A phenylalanine on a loop, flanked by a glutamate and a short helical stretch that carries a second phenylalanine, distinguishes the site considered here on the protein DipZ from Solirubrobacterales. The binder is a helical miniprotein of 68 residues. All structures and binding outcomes below are computed predictions, and none has been measured.

Target sequence: MGVEPWFNTPDGEPLRLAALRDRVVLLEFWTFACVNCQRTIPFLRRMHGQYQPGFAVVGVHSPEFAFERSVENVERAVREHGLEYPVGLDNDFVAWNAYENRYWPTMYLIDRAGRIRYTHIGEGNYGHTEAAVRALLGEAVDPAAETKPAS

Starting binder sequence: GKLSEEELKKLAEIARKNGLSEIEKALEEKDETLVQNAYLAFKYAGEPYLEKHKDEVYAMMRERKANQ

Here is the predicted structure of the unmutated complex.
Amino acid sequence: MGVEPWFNTPDGEPLRLAALRDRVVLLEFWTFACVNCQRTIPFLRRMHGQYQPGFAVVGVHSPEFAFERSVENVERAVREHGLEYPVGLDNDFVAWNAYENRYWPTMYLIDRAGRIRYTHIGEGNYGHTEAAVRALLGEAVDPAAETKPAS
Amino acid sequence: GKLSEEELKKLAEIARKNGLSEIEKALEEKDETLVQNAYLAFKYAGEPYLEKHKDEVYAMMRERKANQ
């Protein structure tokens, strides 16, 4: 079983990174009953709102405790914290294992080619993370546009 | 974030009642990260969970502090 269900996606459809190739993605592994994870939320909410449309935050909720597997509790936490970015439930640790992730929280910064360019374990370091996001946003976006003469 | 005085008192009462020594120590030392993580486990899972699964809760508290 993959990452499901999803909140804050069109029609609740599962989000795939291939569908985000037009964006720089900051992906965070988190769990709602983790205070270190909760402390990252103001930063993530600001980043998601500030850098649209070329940027997206994606939350992957990977439970540490049995009660963190509850779809209802995750949904409650998403609403209580005002999360507007996509959050998918990784109860079977599919994404966790694919990223070889080991800690909550961990952020992965993914460029438009789908390559992981930056990783941060734990809370904090927000200035460096944001600088990395801005650097990736400044990379060339549209090779087709660059081949057209400006008229 | 921060726990209210009432939330801290409730957690302290529960920790004392159930002999949750690592939570009591975290409260005494005012380790905000450990205390807040213990409280979130209480909030979502309840007092019986903390008593029954205290070693799991303690391991989580230590791991999250180490990764801070």
């Amino acid at each position: 079983m993959g990452v499901e269900p999803w909140f804050n996606t069109p029609d609740g459809e599962p989000l795939r990174l291939a569908a985000l190739r037009d964006r720089v993605v900051l992906l965070e592994f988190w769990t709602f009953a983790c205070v270190n994870c909760q402390r990252t939320i103001p930063f993530l909410r600001r980043m998601h709102g500030q850098y649209q449309p070329g940027f997206a935050v994606v939350g992957v909720h990977s439970p540490e405790f049995a009660f963190e597997r509850s779809v209802e509790n995750v949904e409650r936490a998403v609403r209580e914290h005002g999360l507007e970015y996509p959050v998918g439930l990784d109860n079977d640790f599919v994404a966790w294992n694919a990223y070889e992730n080991r800690y909550w929280p961990t952020m992965y910064l993914i460029d438009r080619a789908g390559r992981i360019r930056y990783t941060h374990i734990g809370e904090g370091n927000y200035g460096h993370t944001e600088a990395a996001v801005r650097a990736l946003l400044g990379e060339a976006v549209d090779p087709a546009a660059e081949t057209k003469p400006a008229s | 974030g921060k726990l209210s005085e009432e939330e801290l008192k409730k957690l302290a009462e529960i920790a004392r009642k159930n002999g949750l020594s690592e939570i009591e120590k975290a409260l005494e030392e005012k380790d905000e990260t450990l205390v807040q993580n213990a409280y979130l486990a209480f909030k979502y899972a309840g007092e019986p969970y903390l008593e029954k699964h205290k070693d799991e809760v303690y391991a989580m508290m230590r791991e999250r502090k180490a990764n801070q």

Each candidate carries one or two swaps in the template, meaning the best design so far. The first template is the starting binder, which has no reliable placement on the target.

The first candidate combines Y49→F and E56→Q in binder helix 4, and its predicted affinity is lower. The swaps remove a hydroxyl and a negative charge. Neither design docks convincingly, so there are no contacts to explain the drop.

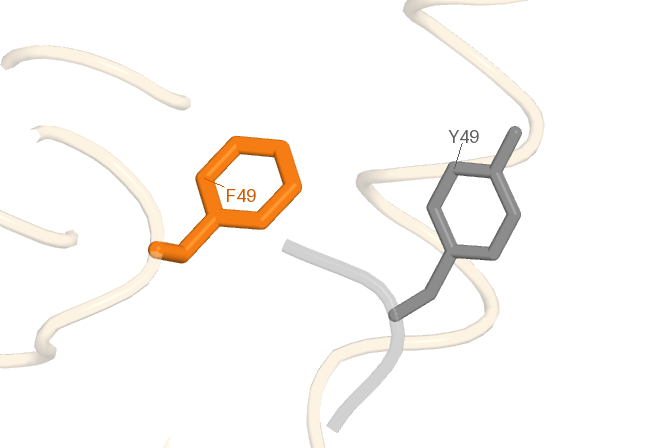
Y49→F with the old binder overlaid on the new pose and no target residue near enough to draw; close-ups show old side chains in gray, new ones in orange and target residues in blue. Here and below, any dashes link polar atoms that lie close in one sampled model; the text counts only contacts that most of the models share.

Pairing E56→Q with I14→F, which puts an aromatic ring in helix 1, also lowers predicted affinity. The pose stays uncertain. This candidate shares E56→Q with the previous one, but that swap is never tested alone.

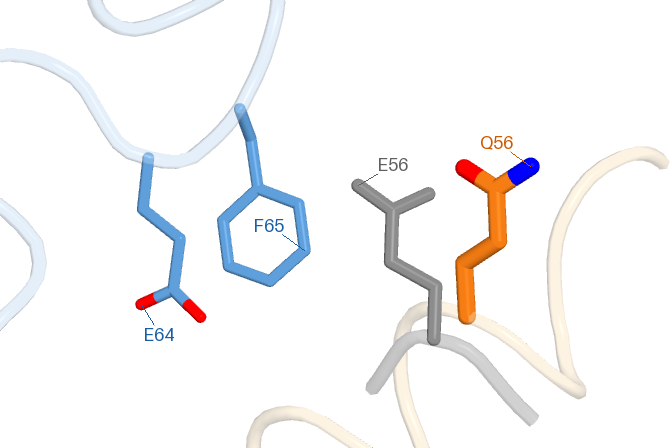
E56→Q with target E64 and F65.

With T33→V and N37→M in helix 3, predicted affinity is again lower. Two polar side chains give up their capacity for hydrogen bonding, and the greasier surface brings no defined interface.

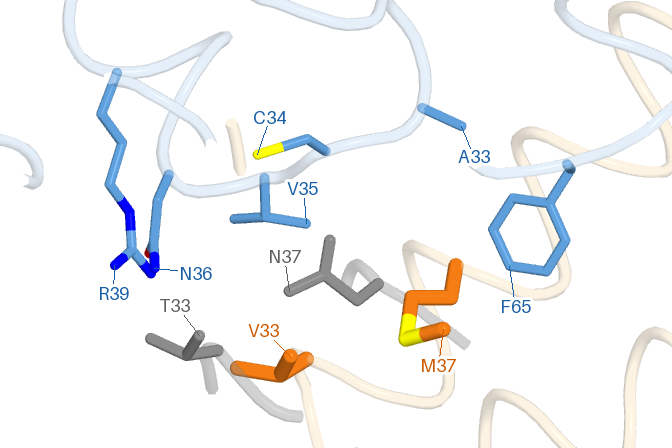
N37→M and T33→V with target A33, C34, V35, N36, R39 and F65.

The single swap Y44→R gives lower predicted affinity. A flexible, positive side chain replaces an aromatic one in helix 3, although without a dependable pose the loss cannot be traced to a contact.

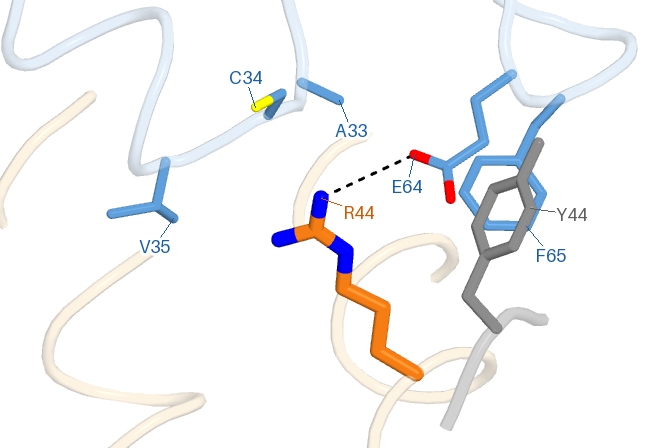
Y44→R with target A33, C34, V35, E64 and F65, the old binder overlaid on the new pose.

For Q36→E with V57→N, predicted affinity is lower than the template's. Helix 3 gains a charge, helix 4 trades a hydrophobic residue for a polar one, and the placement remains unresolved. The starting binder is still the template.

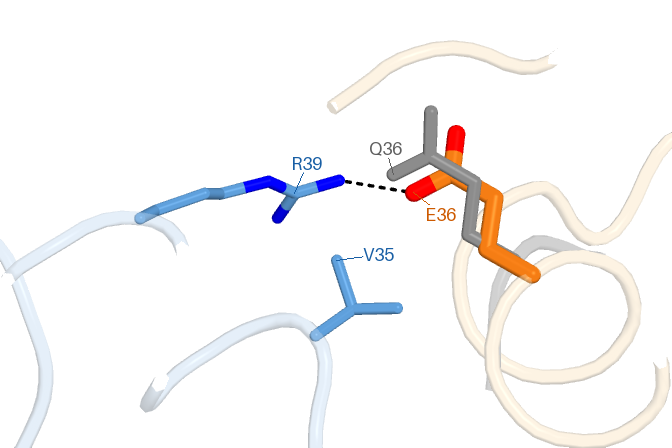
Q36→E with target V35 and R39.

Q36→A together with A41→V gives much higher predicted affinity. A defined pose appears, with binder A36 resting against target V35 and binder V41 against target F65 and F67. A methyl group plausibly fits beside the target valine better than a long polar amide does, while the branched V41 offers more nonpolar surface to the two rings. The credit belongs to the pair, and this candidate becomes the template.

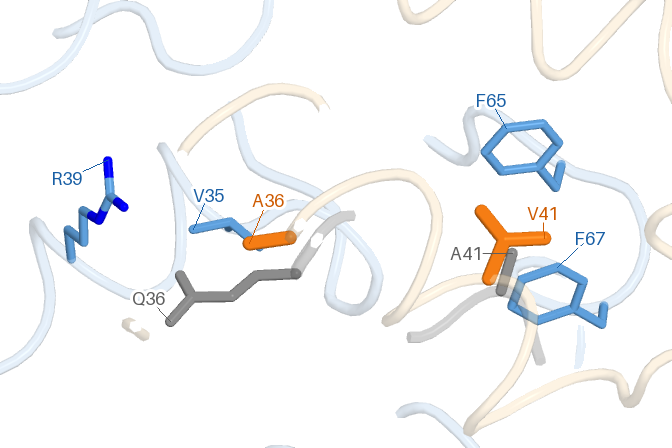
Q36→A and A41→V with target V35, R39, F65 and F67.

Predicted affinity is much lower after E56→R. In the template, binder E56 lies against target F65, and with arginine the binder no longer settles into a pose. The longer side chain or the reversed charge may disturb this edge of the interface, but the contacts do not say which.

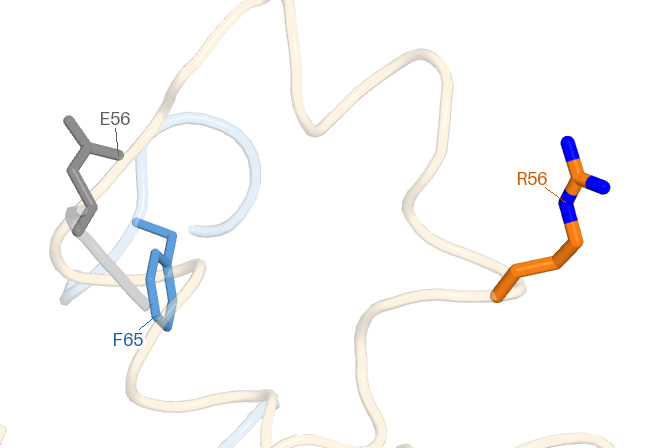
E56→R overlaid on the template's pose, with target F65.

N67→M, near the end of helix 4, yields higher predicted affinity. The asparagine touches only target Y103. Methionine keeps that contact and reaches target I121 and G122, and its backbone forms a hydrogen bond with the backbone of target E123. A longer, flexible, nonpolar side chain seems to suit this patch and may hold the helix end close enough for that bond. The swap joins the template.

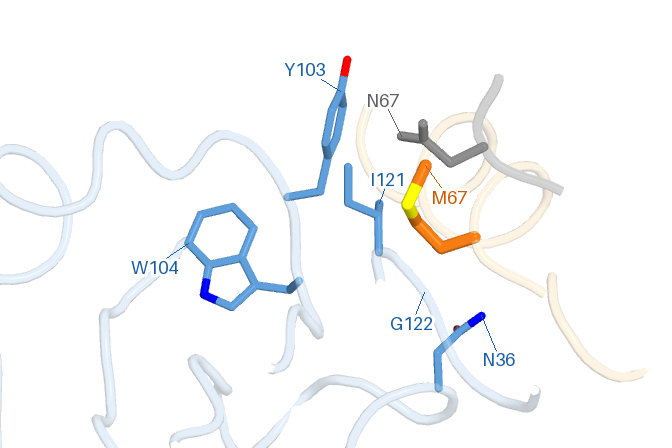
N67→M with target N36, Y103, W104, I121 and G122.

Y44→E results in much lower predicted affinity. The binder's tyrosine nestles against target F32 and F67, and the glutamate variant has no reliable pose. A carboxylate is probably a poor substitute for a ring beside two phenylalanines.

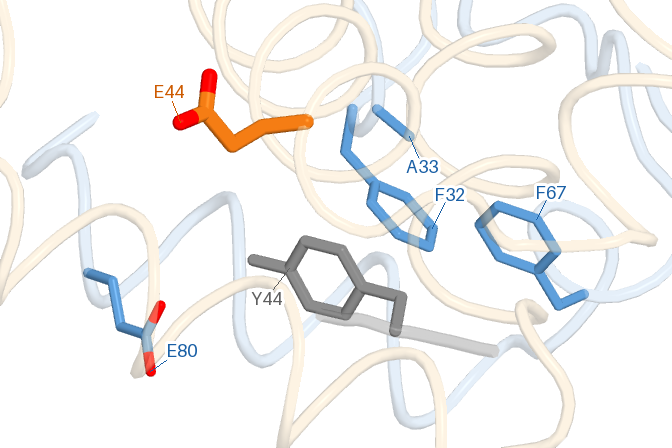
Y44→E overlaid on the template's pose, with target F32, A33, F67 and E80.

E63→M and Q68→E leave predicted affinity essentially unchanged. Methionine preserves the contact of binder E63 with target Y103 and removes a negative charge close to target E64. The binder's terminal residue only grazes target N36, R39 and E123, whether it is glutamine or glutamate. Relieving the apparent repulsion brings no net gain in this pair, and neither swap is kept.

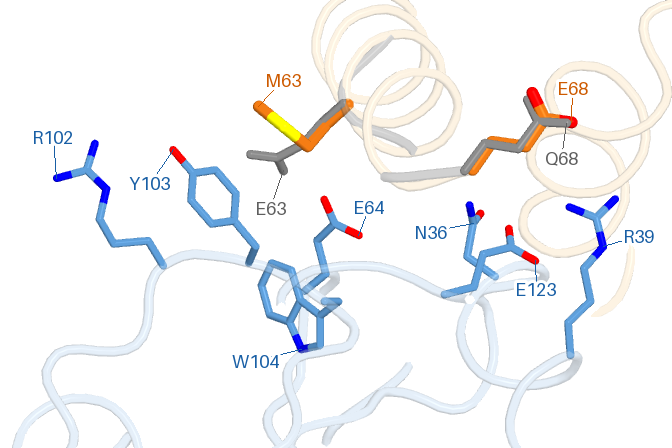
E63→M and Q68→E with target N36, R39, E64, R102, Y103, W104 and E123.

The candidate with M60→K and R64→L has much lower predicted affinity. In the template, binder M60 lies across target E64 and F65. Binder R64 contacts target C34 and N36, makes a backbone hydrogen bond with N36 and forms a salt bridge with target E64. Leucine cannot supply that salt bridge, and lysine puts a charge beside an aromatic ring. Either change could account for the loss of a defined pose.

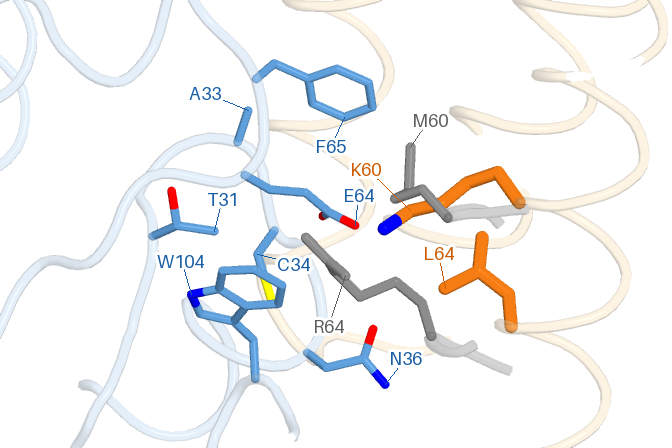
R64→L and M60→K overlaid on the template's pose, with target T31, A33, C34, N36, E64, F65 and W104.

Y44→F leads to much lower predicted affinity. Phenylalanine retains the ring that meets target F32 and F67, yet the placement becomes uncertain, so aromatic character alone appears insufficient. The hydroxyl is the only difference, and the modelled contacts show no hydrogen bond to the target that would explain its importance.

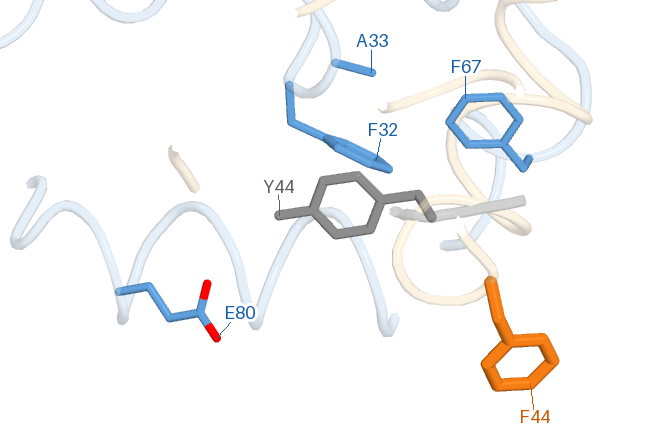
Y44→F overlaid on the template's pose, with target F32, A33, F67 and E80.

With A45→Y, predicted affinity is much lower. The alanine touches target F67, whereas the tyrosine touches both F65 and F67 and hydrogen bonds to the backbone of target A66. These local gains come with losses elsewhere: binder L40 leaves target C34, binder Y49 leaves target F67, and binder V57 leaves target F65. The bulky ring probably shifts the binder out of a closer overall fit.

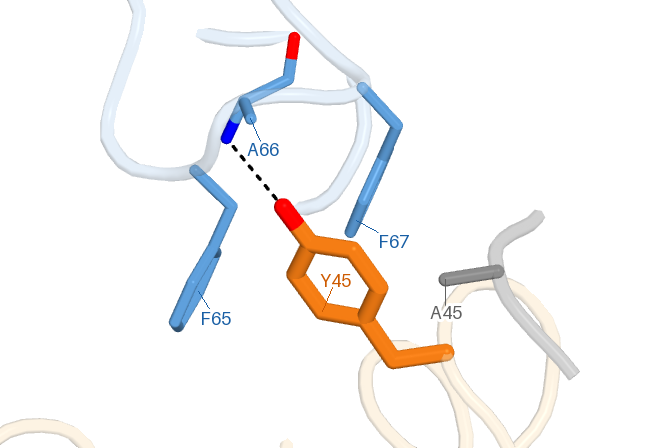
A45→Y with target F65, A66 and F67.

Combining V41→A with E56→T makes predicted affinity much lower, and no clear pose survives. Binder V41 contacts target F65 and F67, while binder E56 only brushes F65 in this template. Lost packing at position 41 is the more likely cause, although the accompanying swap prevents a firm assignment.

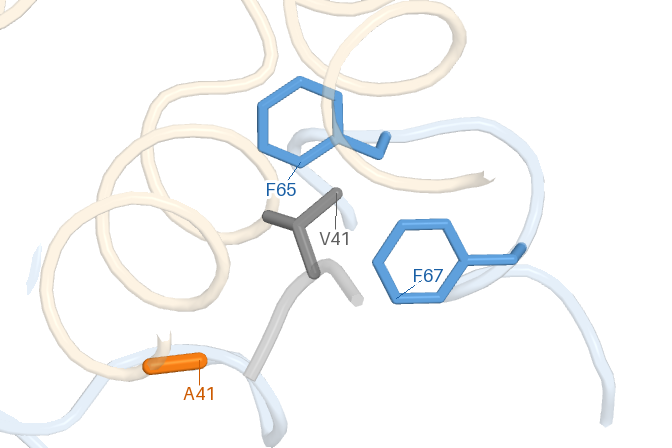
V41→A overlaid on the template's pose, with target F65 and F67.

Predicted affinity is higher with L34→M and L40→M. Binder position 34 has no persistent contact with the target before or after. Binder L40 touches target A33, C34 and V35, while M40 keeps only A33. The contacts therefore do not explain the gain, which might reflect flexible methionines easing the seating of helix 3. Both swaps enter the template.

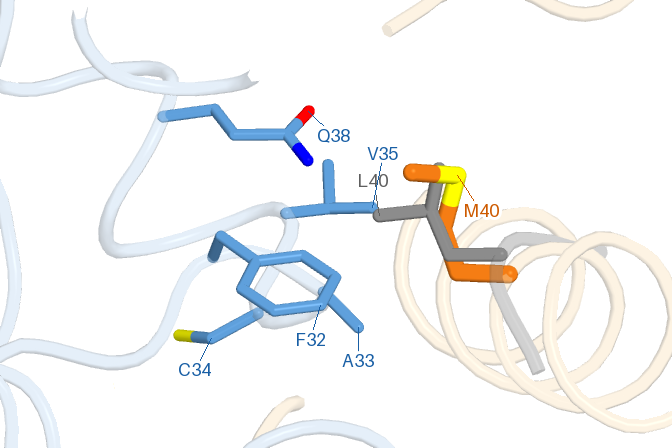
L40→M with target F32, A33, C34, V35 and Q38.

E63→L makes no appreciable difference to predicted affinity. Leucine sits against target Y103 as the glutamate does, without the like charge near target E64. As with the earlier methionine, removing that charge appears to matter little, and the template retains E63.

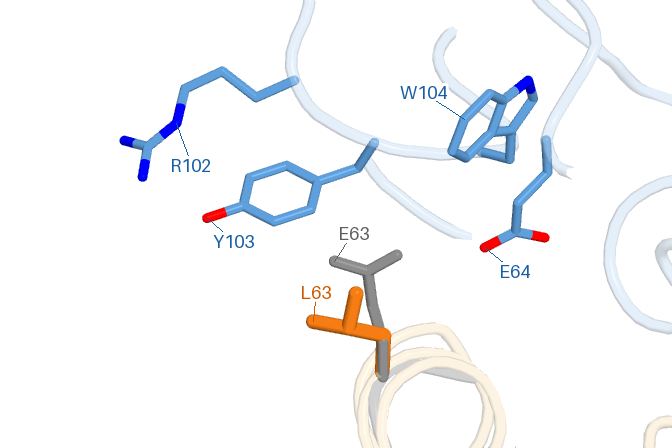
E63→L with target E64, R102, Y103 and W104.

When Y44→V accompanies A45→P, predicted affinity is much lower and the pose is undefined. Valine cannot match the tyrosine's reach toward target F32 and F67. Proline, replacing the alanine beside target F67, lacks the backbone hydrogen that normally sustains a helix. Both are plausible causes.

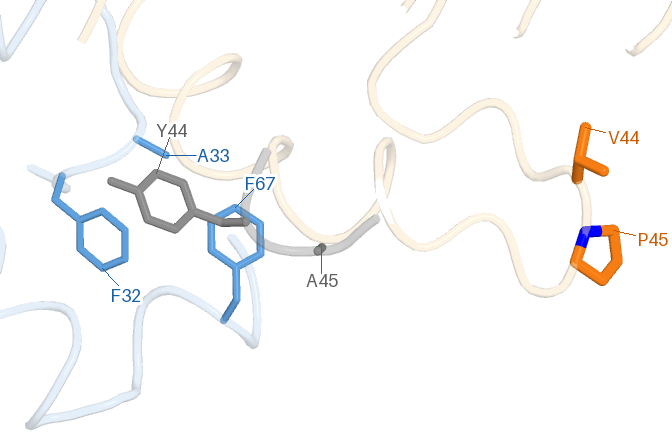
Y44→V and A45→P overlaid on the template's pose, with target F32, A33 and F67.

Y44→L with Q68→R likewise gives much lower predicted affinity, with no dependable placement. Leucine is hydrophobic but lacks the ring and hydroxyl of the tyrosine that meets target F32 and F67. Binder Q68 makes only glancing contact with target N36, R39 and E123. The other results at position 44 point to the loss of tyrosine, though the arginine may contribute.

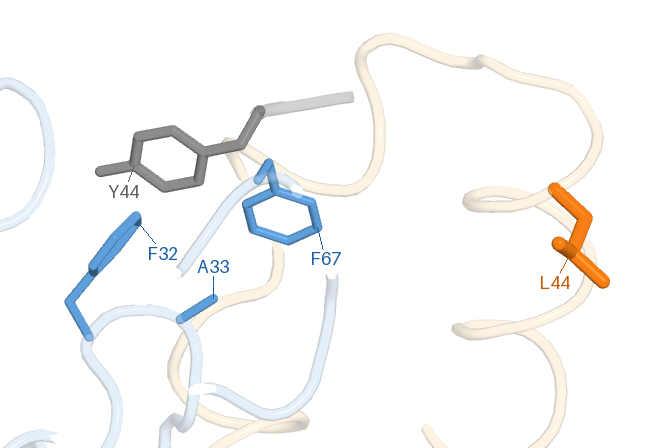
Y44→L overlaid on the template's pose, with target F32, A33 and F67.

The best design overall carries L34→M, Q36→A, L40→M, A41→V and N67→M. Its predicted affinity is much higher than that of the starting binder, and its interface is modelled with confidence.

Final binder sequence: GKLSEEELKKLAEIARKNGLSEIEKALEEKDETMVANAYMVFKYAGEPYLEKHKDEVYAMMRERKAMQ

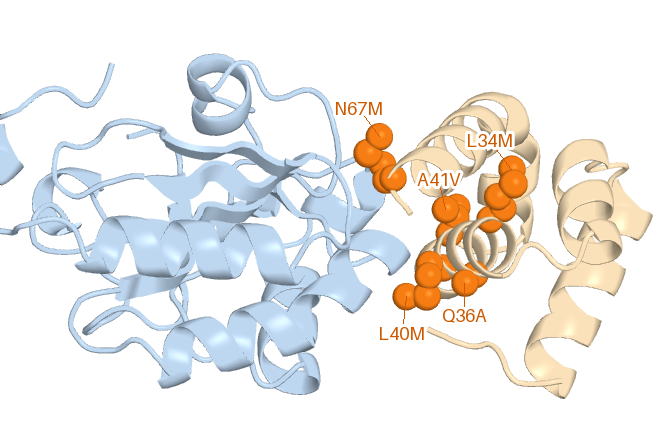
The final complex, with the target in pale blue, the binder in pale orange and side chains that differ from the start as orange spheres.

The predictions favor a binder that closely covers the target's phenylalanines. Binder V41, Y44 and A45 surround target F67, with Y44 also reaching target F32, while binder V41, Y49, E56, V57 and M60 meet target F65. Position 44 favors tyrosine over every replacement tried, and position 45 favors a small side chain. Valine at 41 is favored in combination with alanine at 36, beside target V35, and methionine at 40, beside target A33, in combination with methionine at 34.

Around this hydrophobic center, the model places hydrogen bonds from binder T33 to target R39 and from binder N37 to target V35 and N36, along with the salt bridge from binder R64 to target E64. Methionine at binder position 67 extends the interface over target Y103, I121 and G122, while position 63 accepts either glutamate or a nonpolar residue. The predictions disfavor replacing binder Y44, putting tyrosine at 45 or arginine at 56, and giving up M60 and R64 together.